# Fitting a helical minibinder to a Pseudomonas VapC toxin

The surface covered on this target, a type II toxin-antitoxin VapC family toxin from Pseudomonas, ran from charged loops and a short helical stretch to exposed strand and loop residues, many of them nonpolar. Two helices of a 68-residue binder lay across it. Every structure and every change in binding described here came from computer prediction, with nothing measured at the bench.

Target sequence: MHLLLDTHVVIWALTDDPRLRPHVRDMLLNPENERYYSAAVLWEIAIKTPQRMGLKVSVETLARALRDAGYHEVPISAAHALGIARLPAIHSDPFDRIQYCQAIEMGALLLTADATLLRYGFPCTDARRDPPPGTTGR

Starting binder: MTEREERRRERREILREAYEYRDRVAALEGESDDPEERKALRKRRENAQRDINYYERLDAAAEAADAQ

In silico complex, binder last:
Amino acid sequence: MHLLLDTHVVIWALTDDPRLRPHVRDMLLNPENERYYSAAVLWEIAIKTPQRMGLKVSVETLARALRDAGYHEVPISAAHALGIARLPAIHSDPFDRIQYCQAIEMGALLLTADATLLRYGFPCTDARRDPPPGTTGR
Amino acid sequence: MTEREERRRERREILREAYEYRDRVAALEGESDDPEERKALRKRRENAQRDINYYERLDAAAEAADAQ
Repeated sequence: MHLLLDTHVVIWALTDDPRLRPHVRDMLLNPENERYYSAAVLWEIAIKTPQRMGLKVSVETLARALRDAGYHEVPISAAHALGIARLPAIHSDPFDRIQYCQAIEMGALLLTADATLLRYGFPCTDARRDPPPGTTGR
Repeated sequence: MTEREERRRERREILREAYEYRDRVAALEGESDDPEERKALRKRRENAQRDINYYERLDAAAEAADAQ
């Protein structure tokens, strides 16, 4: 399968964050699957600064780490940008909208924890683990 | 719930959504009179079917292991 990770899921995958749902972790480790990230991930981190995204490294260091880990970058094409015009008027971040269009074009499963992206439905897939049993709403 | 049970639930949730998506895309494909739109919808349906086949293999392998 092709797995396209959004910005937060990329960070969680590289840090082995326990918020990754078990099935998603298994998919990322399965050598049959190809792991991708959009150029929009690097763009978002550069704009919002690494520290606000929970990173202790530069965006250049992150991009190198992703390549070394076997992740593939997906460039943004004109076809991706034009595809945004056909999306339903869901109030989504432009980084989310372009990644959705990329996932559709390449036939990828879009791994995200963003509630707005998840409203598009499949192939957007919730990457976030459910809260542990017995957790109250504190 | 065990982590194995969580994985099974999660796979089956995704698989259910993939079936629904494939069927919606197939219906749109059958209704379209535009050759370029049909081509794009066919690709989306075929991609969804590939993902369905992957999840079906995983689920069958996991169920076979659990039957041990």

A script chose the replacements, all in the binder. Each trial was built on and compared with the incumbent, the best design up to that point.

## Both helices, from target R21 to F122

Trial 1 made E10D/I14M/D51V. Binder E10 had formed a salt bridge with target R21 and a hydrogen bond to the H23 backbone, I14 had touched target T125, and D51 had lain against target M1 and F122. Predicted binding was much stronger, and the variant became the incumbent. D10 kept the bridge but lost the hydrogen bond, M14 added target H23 and L109, and V51 added L109. Removing a carboxylate from nonpolar surroundings plausibly helped, though the replacements were not tested separately.

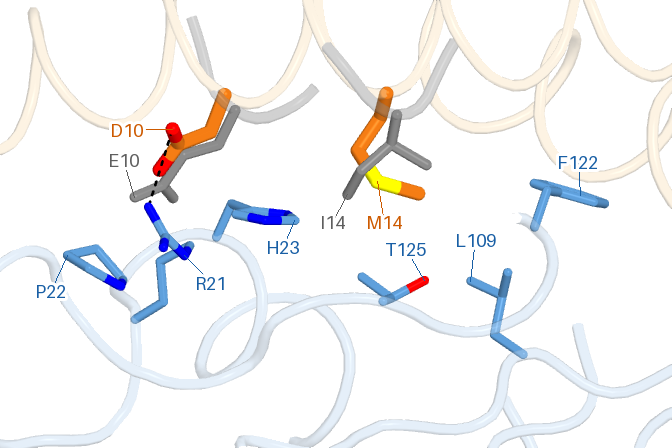
E10D and I14M beside target R21, H23, L109 and T125, with old side chains in gray, new ones in orange and target residues in blue. The close-ups each come from a single predicted structure, whose polar contacts are dashed; only those that persist from model to model count as bonds in the text.

Trial 2 introduced E6D/R7I/A48L/V51I. Binder E6 and R7 had paired with target R129 and D26 respectively, while A48 and V51 had both touched target F122. The variant was a far poorer predicted binder. It sat in a different pose, with both salt bridges gone, although L48 and I51 still met F122. Lost charge pairing or extra bulk could have shifted it.

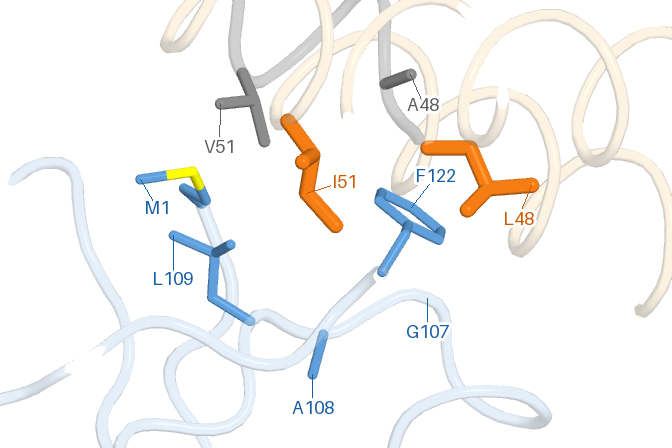
V51I and A48L among target M1, G107, A108, L109 and F122.

## The first helix and the target's charged edge

In trial 3, E6K/R7N/D10I/R44V replaced the binder's salt-bridge partners for target R129, D26 and R21, along with an arginine touching target I104. Predicted binding weakened sharply. The variant could not be placed reliably, so its contacts were unknown, but disrupting so much charge pairing was a likely cause.

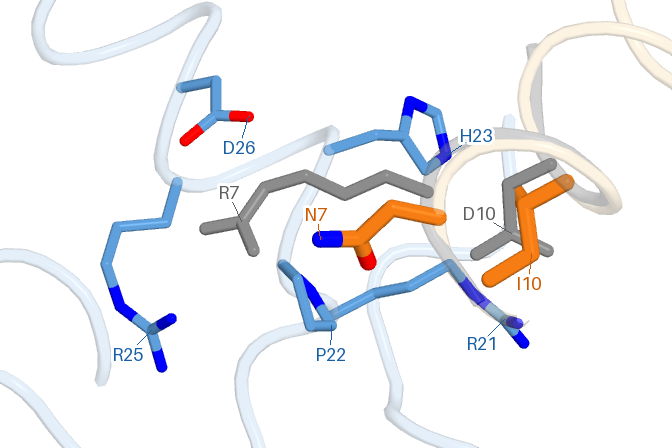
R7N and D10I near target R21, H23 and D26, with the variant overlaid on the incumbent's pose.

Trial 4 tried R7V/R9W/N47S. Binder R7 and R9 had bridged to target D26 and D130, and N47 had rested against target G107. The result was a poorer predicted binder. V7 touched target P22 and H23, W9 found no lasting partner, and S47 hydrogen-bonded to the G107 backbone. These contacts apparently did not repay the lost bridges.

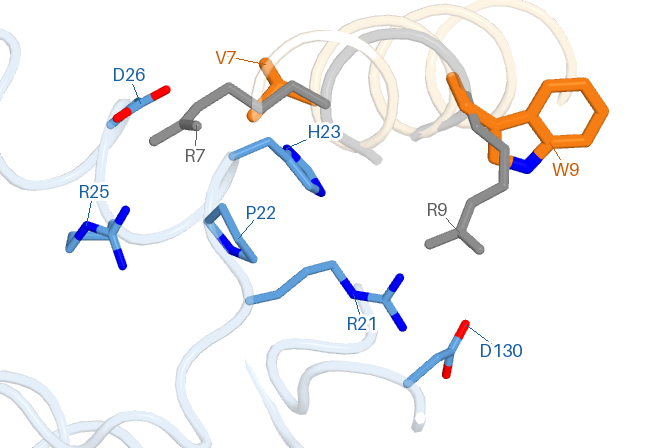
R7V and R9W with target R21, P22, H23, D26 and D130.

## Across the width of the site

Trial 5 combined D10S/Y21R/Y54E. Binder D10 had paired with target R21, and binder Y21 had touched target F122. Y54 had lain against target M1, M27 and E32 and hydrogen-bonded to N30 and N33. Predicted binding was weaker. In an altered pose, E54 retained only M1, and the binder's new arginine met target I104. Glutamate probably stood in poorly for a ring beside methionines and acidic E32, though the other replacements also gave up contacts.

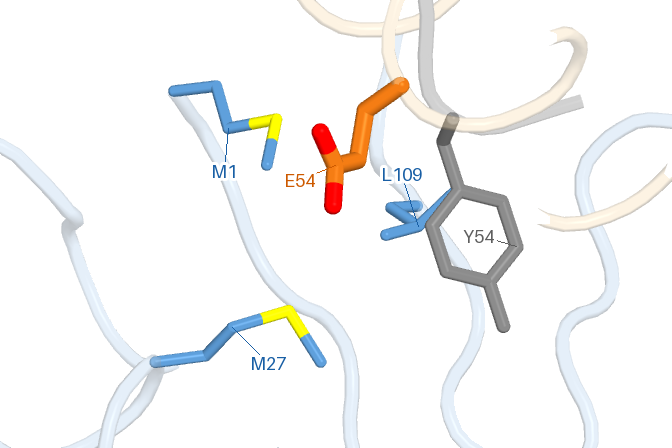
Y54E near target M1, M27 and L109, with the incumbent overlaid on the variant's pose.

Trial 6 made D10E/K43H/V51Y. Binder D10 had bridged to target R21, K43 had hydrogen-bonded to the target E105 backbone, and V51 had nestled among target M1, L109 and F122. This was a much poorer predicted binder, and no dependable arrangement emerged. Glutamate at position 10 had been accommodated in the starting design, so crowding by the tyrosine seemed a likelier cause.

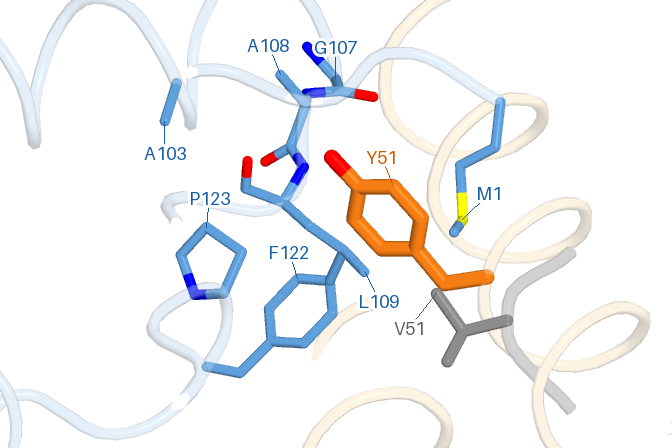
V51Y among target M1, G107, L109 and F122.

In trial 7, E3R/E6Y/A18L/A48V replaced binder glutamates paired with target R129 and alanines touching target F122. Predicted binding was far weaker, with the binder's position left uncertain. Arginine might have repelled R129, or the larger side chains might have crowded F122.

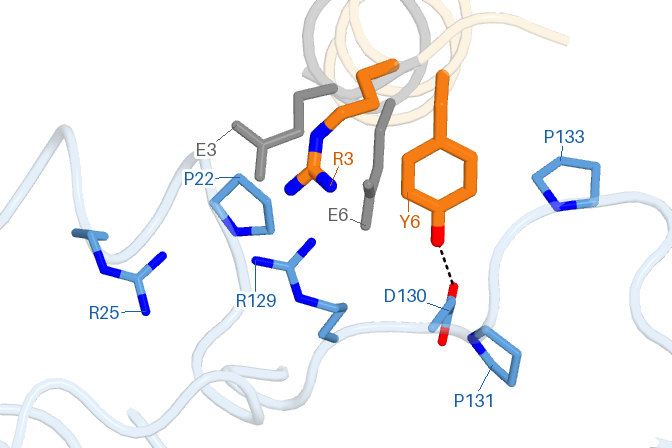
E6Y and E3R near target P22, R25, R129 and D130.

Trial 8 introduced E6R/D10E/N47H/Y54M. Binder E6 and D10 had paired with target R129 and R21, N47 had touched target G107, and Y54 had hydrogen-bonded to target N30 and N33. The variant proved a far poorer predicted binder. It docked differently, with R6 bridging to target E34, H47 hydrogen-bonding to target Y100 and M54 meeting target R86 and I104. Charge reversal and loss of the tyrosine may have undermined the original fit.

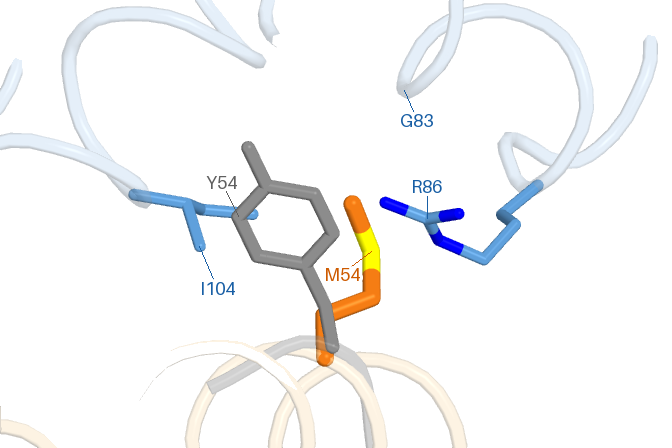
Y54M near target G83, R86 and I104, with the incumbent overlaid on the variant's pose.

Trial 9 tried R7I/M14Y/Y21Q/Y54M. Binder R7 had paired with target D26, M14 had spanned target H23, L109 and T125, Y21 had touched target F122, and Y54 had hydrogen-bonded to target N30 and N33. Predicted binding became much weaker. Without a trustworthy placement, the loss could not be traced to any single replacement.

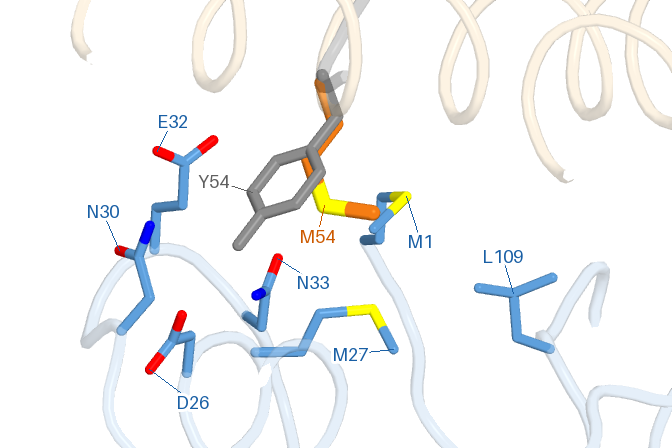
Y54M near target M1, M27, N30 and N33, with the variant overlaid on the incumbent's pose.

## The target's G107 loop and H23 helix

Trial 10 made the single replacement N47F, where the binder's asparagine had touched only target G107. Predicted binding was stronger, and this design became the incumbent. F47 spread across target G107, A108, L109 and F122. The gain belonged to this replacement alone, probably because the ring covered nonpolar surface that asparagine could not reach.

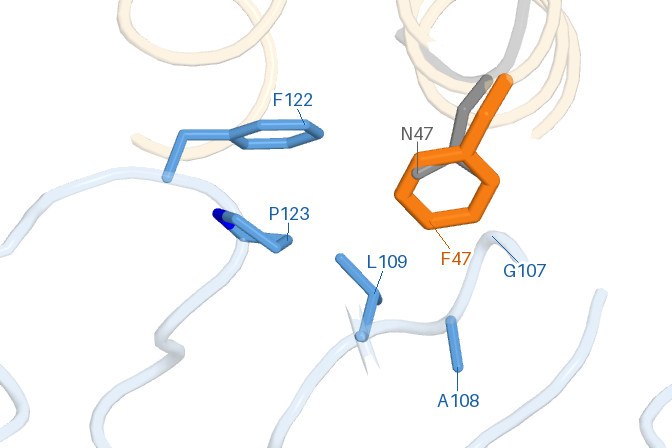
N47F beside target G107, A108, L109, F122 and P123.

Trial 11 combined R7K/Y55F/L58V/D66A. Binder R7 had bridged to target D26, and Y55 had hydrogen-bonded to target H23 and touched M27. L58 and D66 had no persistent target partners. The variant was a better predicted binder and took over as incumbent. K7 preserved the bridge and added H23, F55 lay against H23 and M27 without the hydrogen bond, and V58 and A66 stayed clear of the target. Closer packing around H23 may have helped, but no replacement could be credited individually.

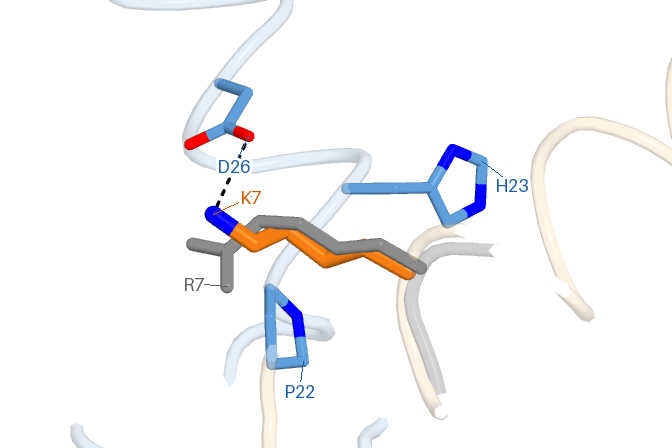
R7K beside target P22, H23 and D26.

## The second helix and target M1

Trial 12 made K7R/A27I/F47N/V51Q. Binder K7 had paired with target D26, binder A27 had lain outside the interface, and F47 and V51 had shared target L109 and F122, with F47 also reaching P123. Predicted binding weakened. R7 kept the bridge, I27 remained uninvolved, and Q51 added a hydrogen bond to the target G107 backbone, but N47 touched only G107. Given trial 10, losing the ring probably contributed.

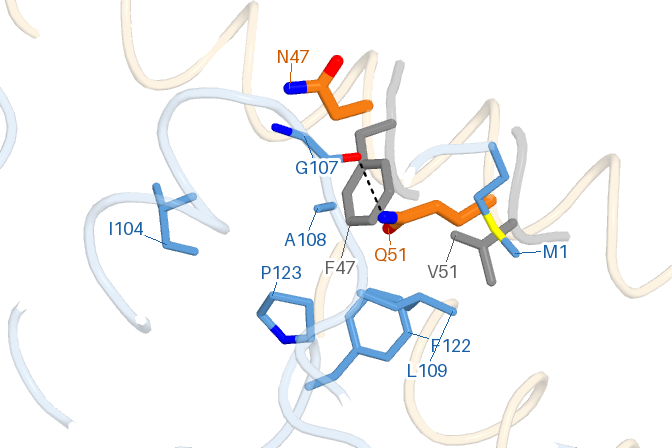
V51Q and F47N with target M1, G107, L109, F122 and P123.

In trial 13, R50Q replaced a binder arginine that had only grazed target M1. Predicted binding was essentially unchanged, so the incumbent stayed. Q50 settled against M1, while binder F47 lost target P123. The arginine's charge appeared dispensable.

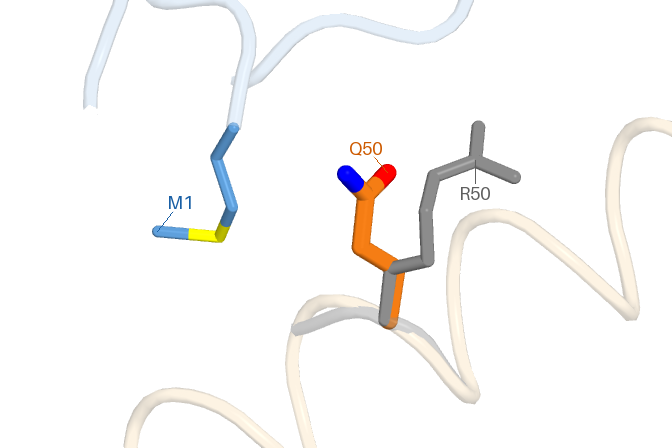
R50Q beside target M1.

Trial 14 introduced E6T/D10P/V51I. Binder E6 and D10 had paired with target R129 and R21, and V51 had touched target M1, L109 and F122. A much poorer predicted binder resulted. I51 kept valine's partners, but both bridges vanished, as did the one from binder E3 to R129. These losses, perhaps compounded by proline straining the helix, were the likelier explanation.

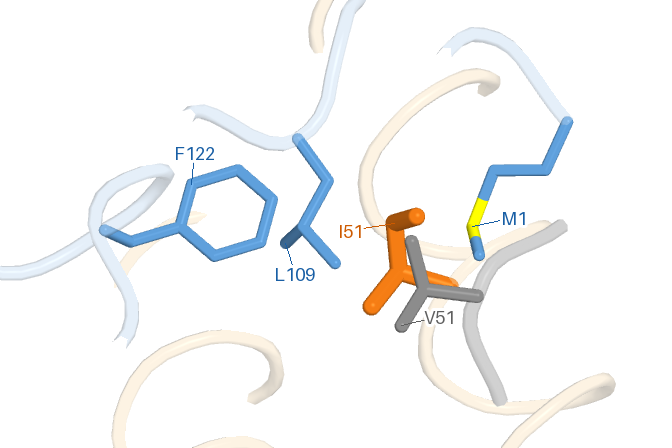
V51I among target M1, L109 and F122.

## Around target F122

Trial 15 tried R9E/E17K/F47D. Binder R9 had bridged to target D130, E17 had brushed target F122, and F47 had covered target G107, A108, L109, F122 and P123. Predicted binding was far weaker. E9 had no steady partner, K17 still only brushed F122, and D47 retained just G107. A carboxylate likely suited this nonpolar patch badly, and the charge reversal near D130 may have added to the cost.

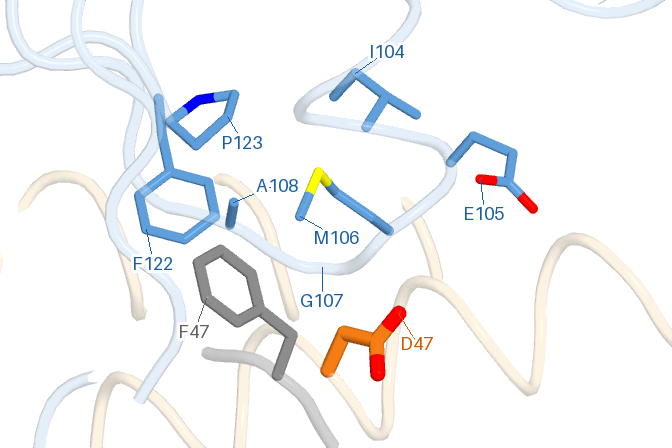
F47D near target G107, A108, F122 and P123.

Trial 16 made Y21F/L41Y/A65E. Binder Y21 had rested against target F122, while L41 and A65 had made no regular target contact. The variant was about as good a predicted binder as the incumbent, which was retained. F21 still met F122 and the other replacements stayed off the target, suggesting that the tyrosine's hydroxyl mattered little.

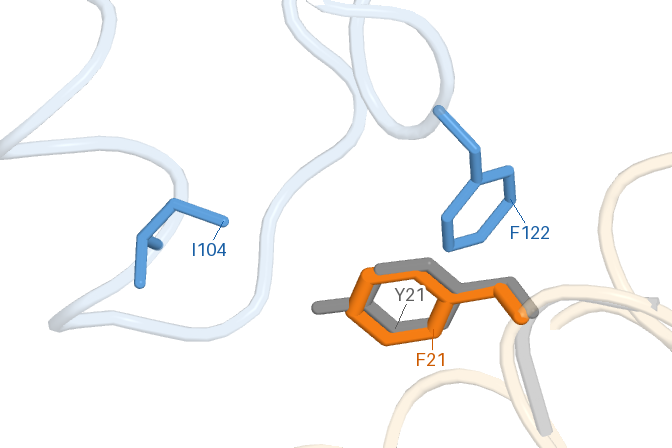
Y21F near target I104 and F122.

## The whole interface

The best design came from trial 11 and carried R7K/E10D/I14M/N47F/D51V/Y55F/L58V/D66A. It was a far better predicted binder than the starting design, with a confidently modelled interface.

Final binder: MTEREEKRRDRREMLREAYEYRDRVAALEGESDDPEERKALRKRREFAQRVINYFERVDAAAEAAAAQ

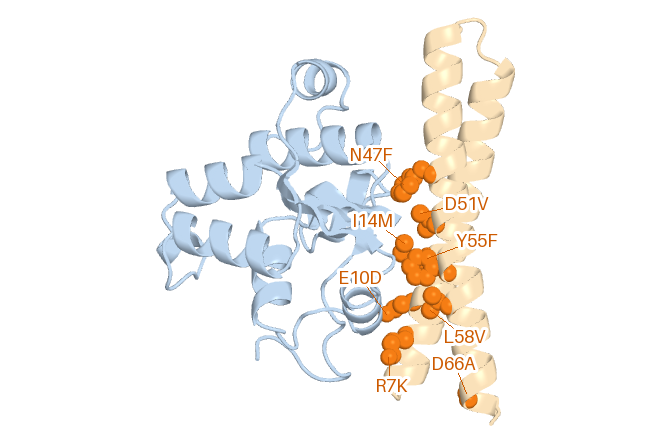
The final complex, with the target in pale blue, the binder in pale orange and side chains that differ from the start as orange spheres.

The predictions favored nonpolar coverage of target M1, L109 and F122. The clearest evidence supported phenylalanine at binder position 47. Methionine at 14, compact valine at 51 and an aromatic ring at 21 completed that patch. Nearby, F55 covered target H23 and M27, Y54 hydrogen-bonded to target N30 and N33, and R57 paired with target E32.

Along the first helix, the predictions favored complementary charges: acidic residues at binder positions 3 and 6 for target R129 and at 10 for target R21, and basic residues at 7 for target D26 and at 9 for target D130.

They disfavored removing or reversing those charges, replacing Y54, putting small polar residues at 47, and enlarging positions 18, 48 or 51. Most of these cautions rested on combined replacements, so they were less certain than the preference for F47.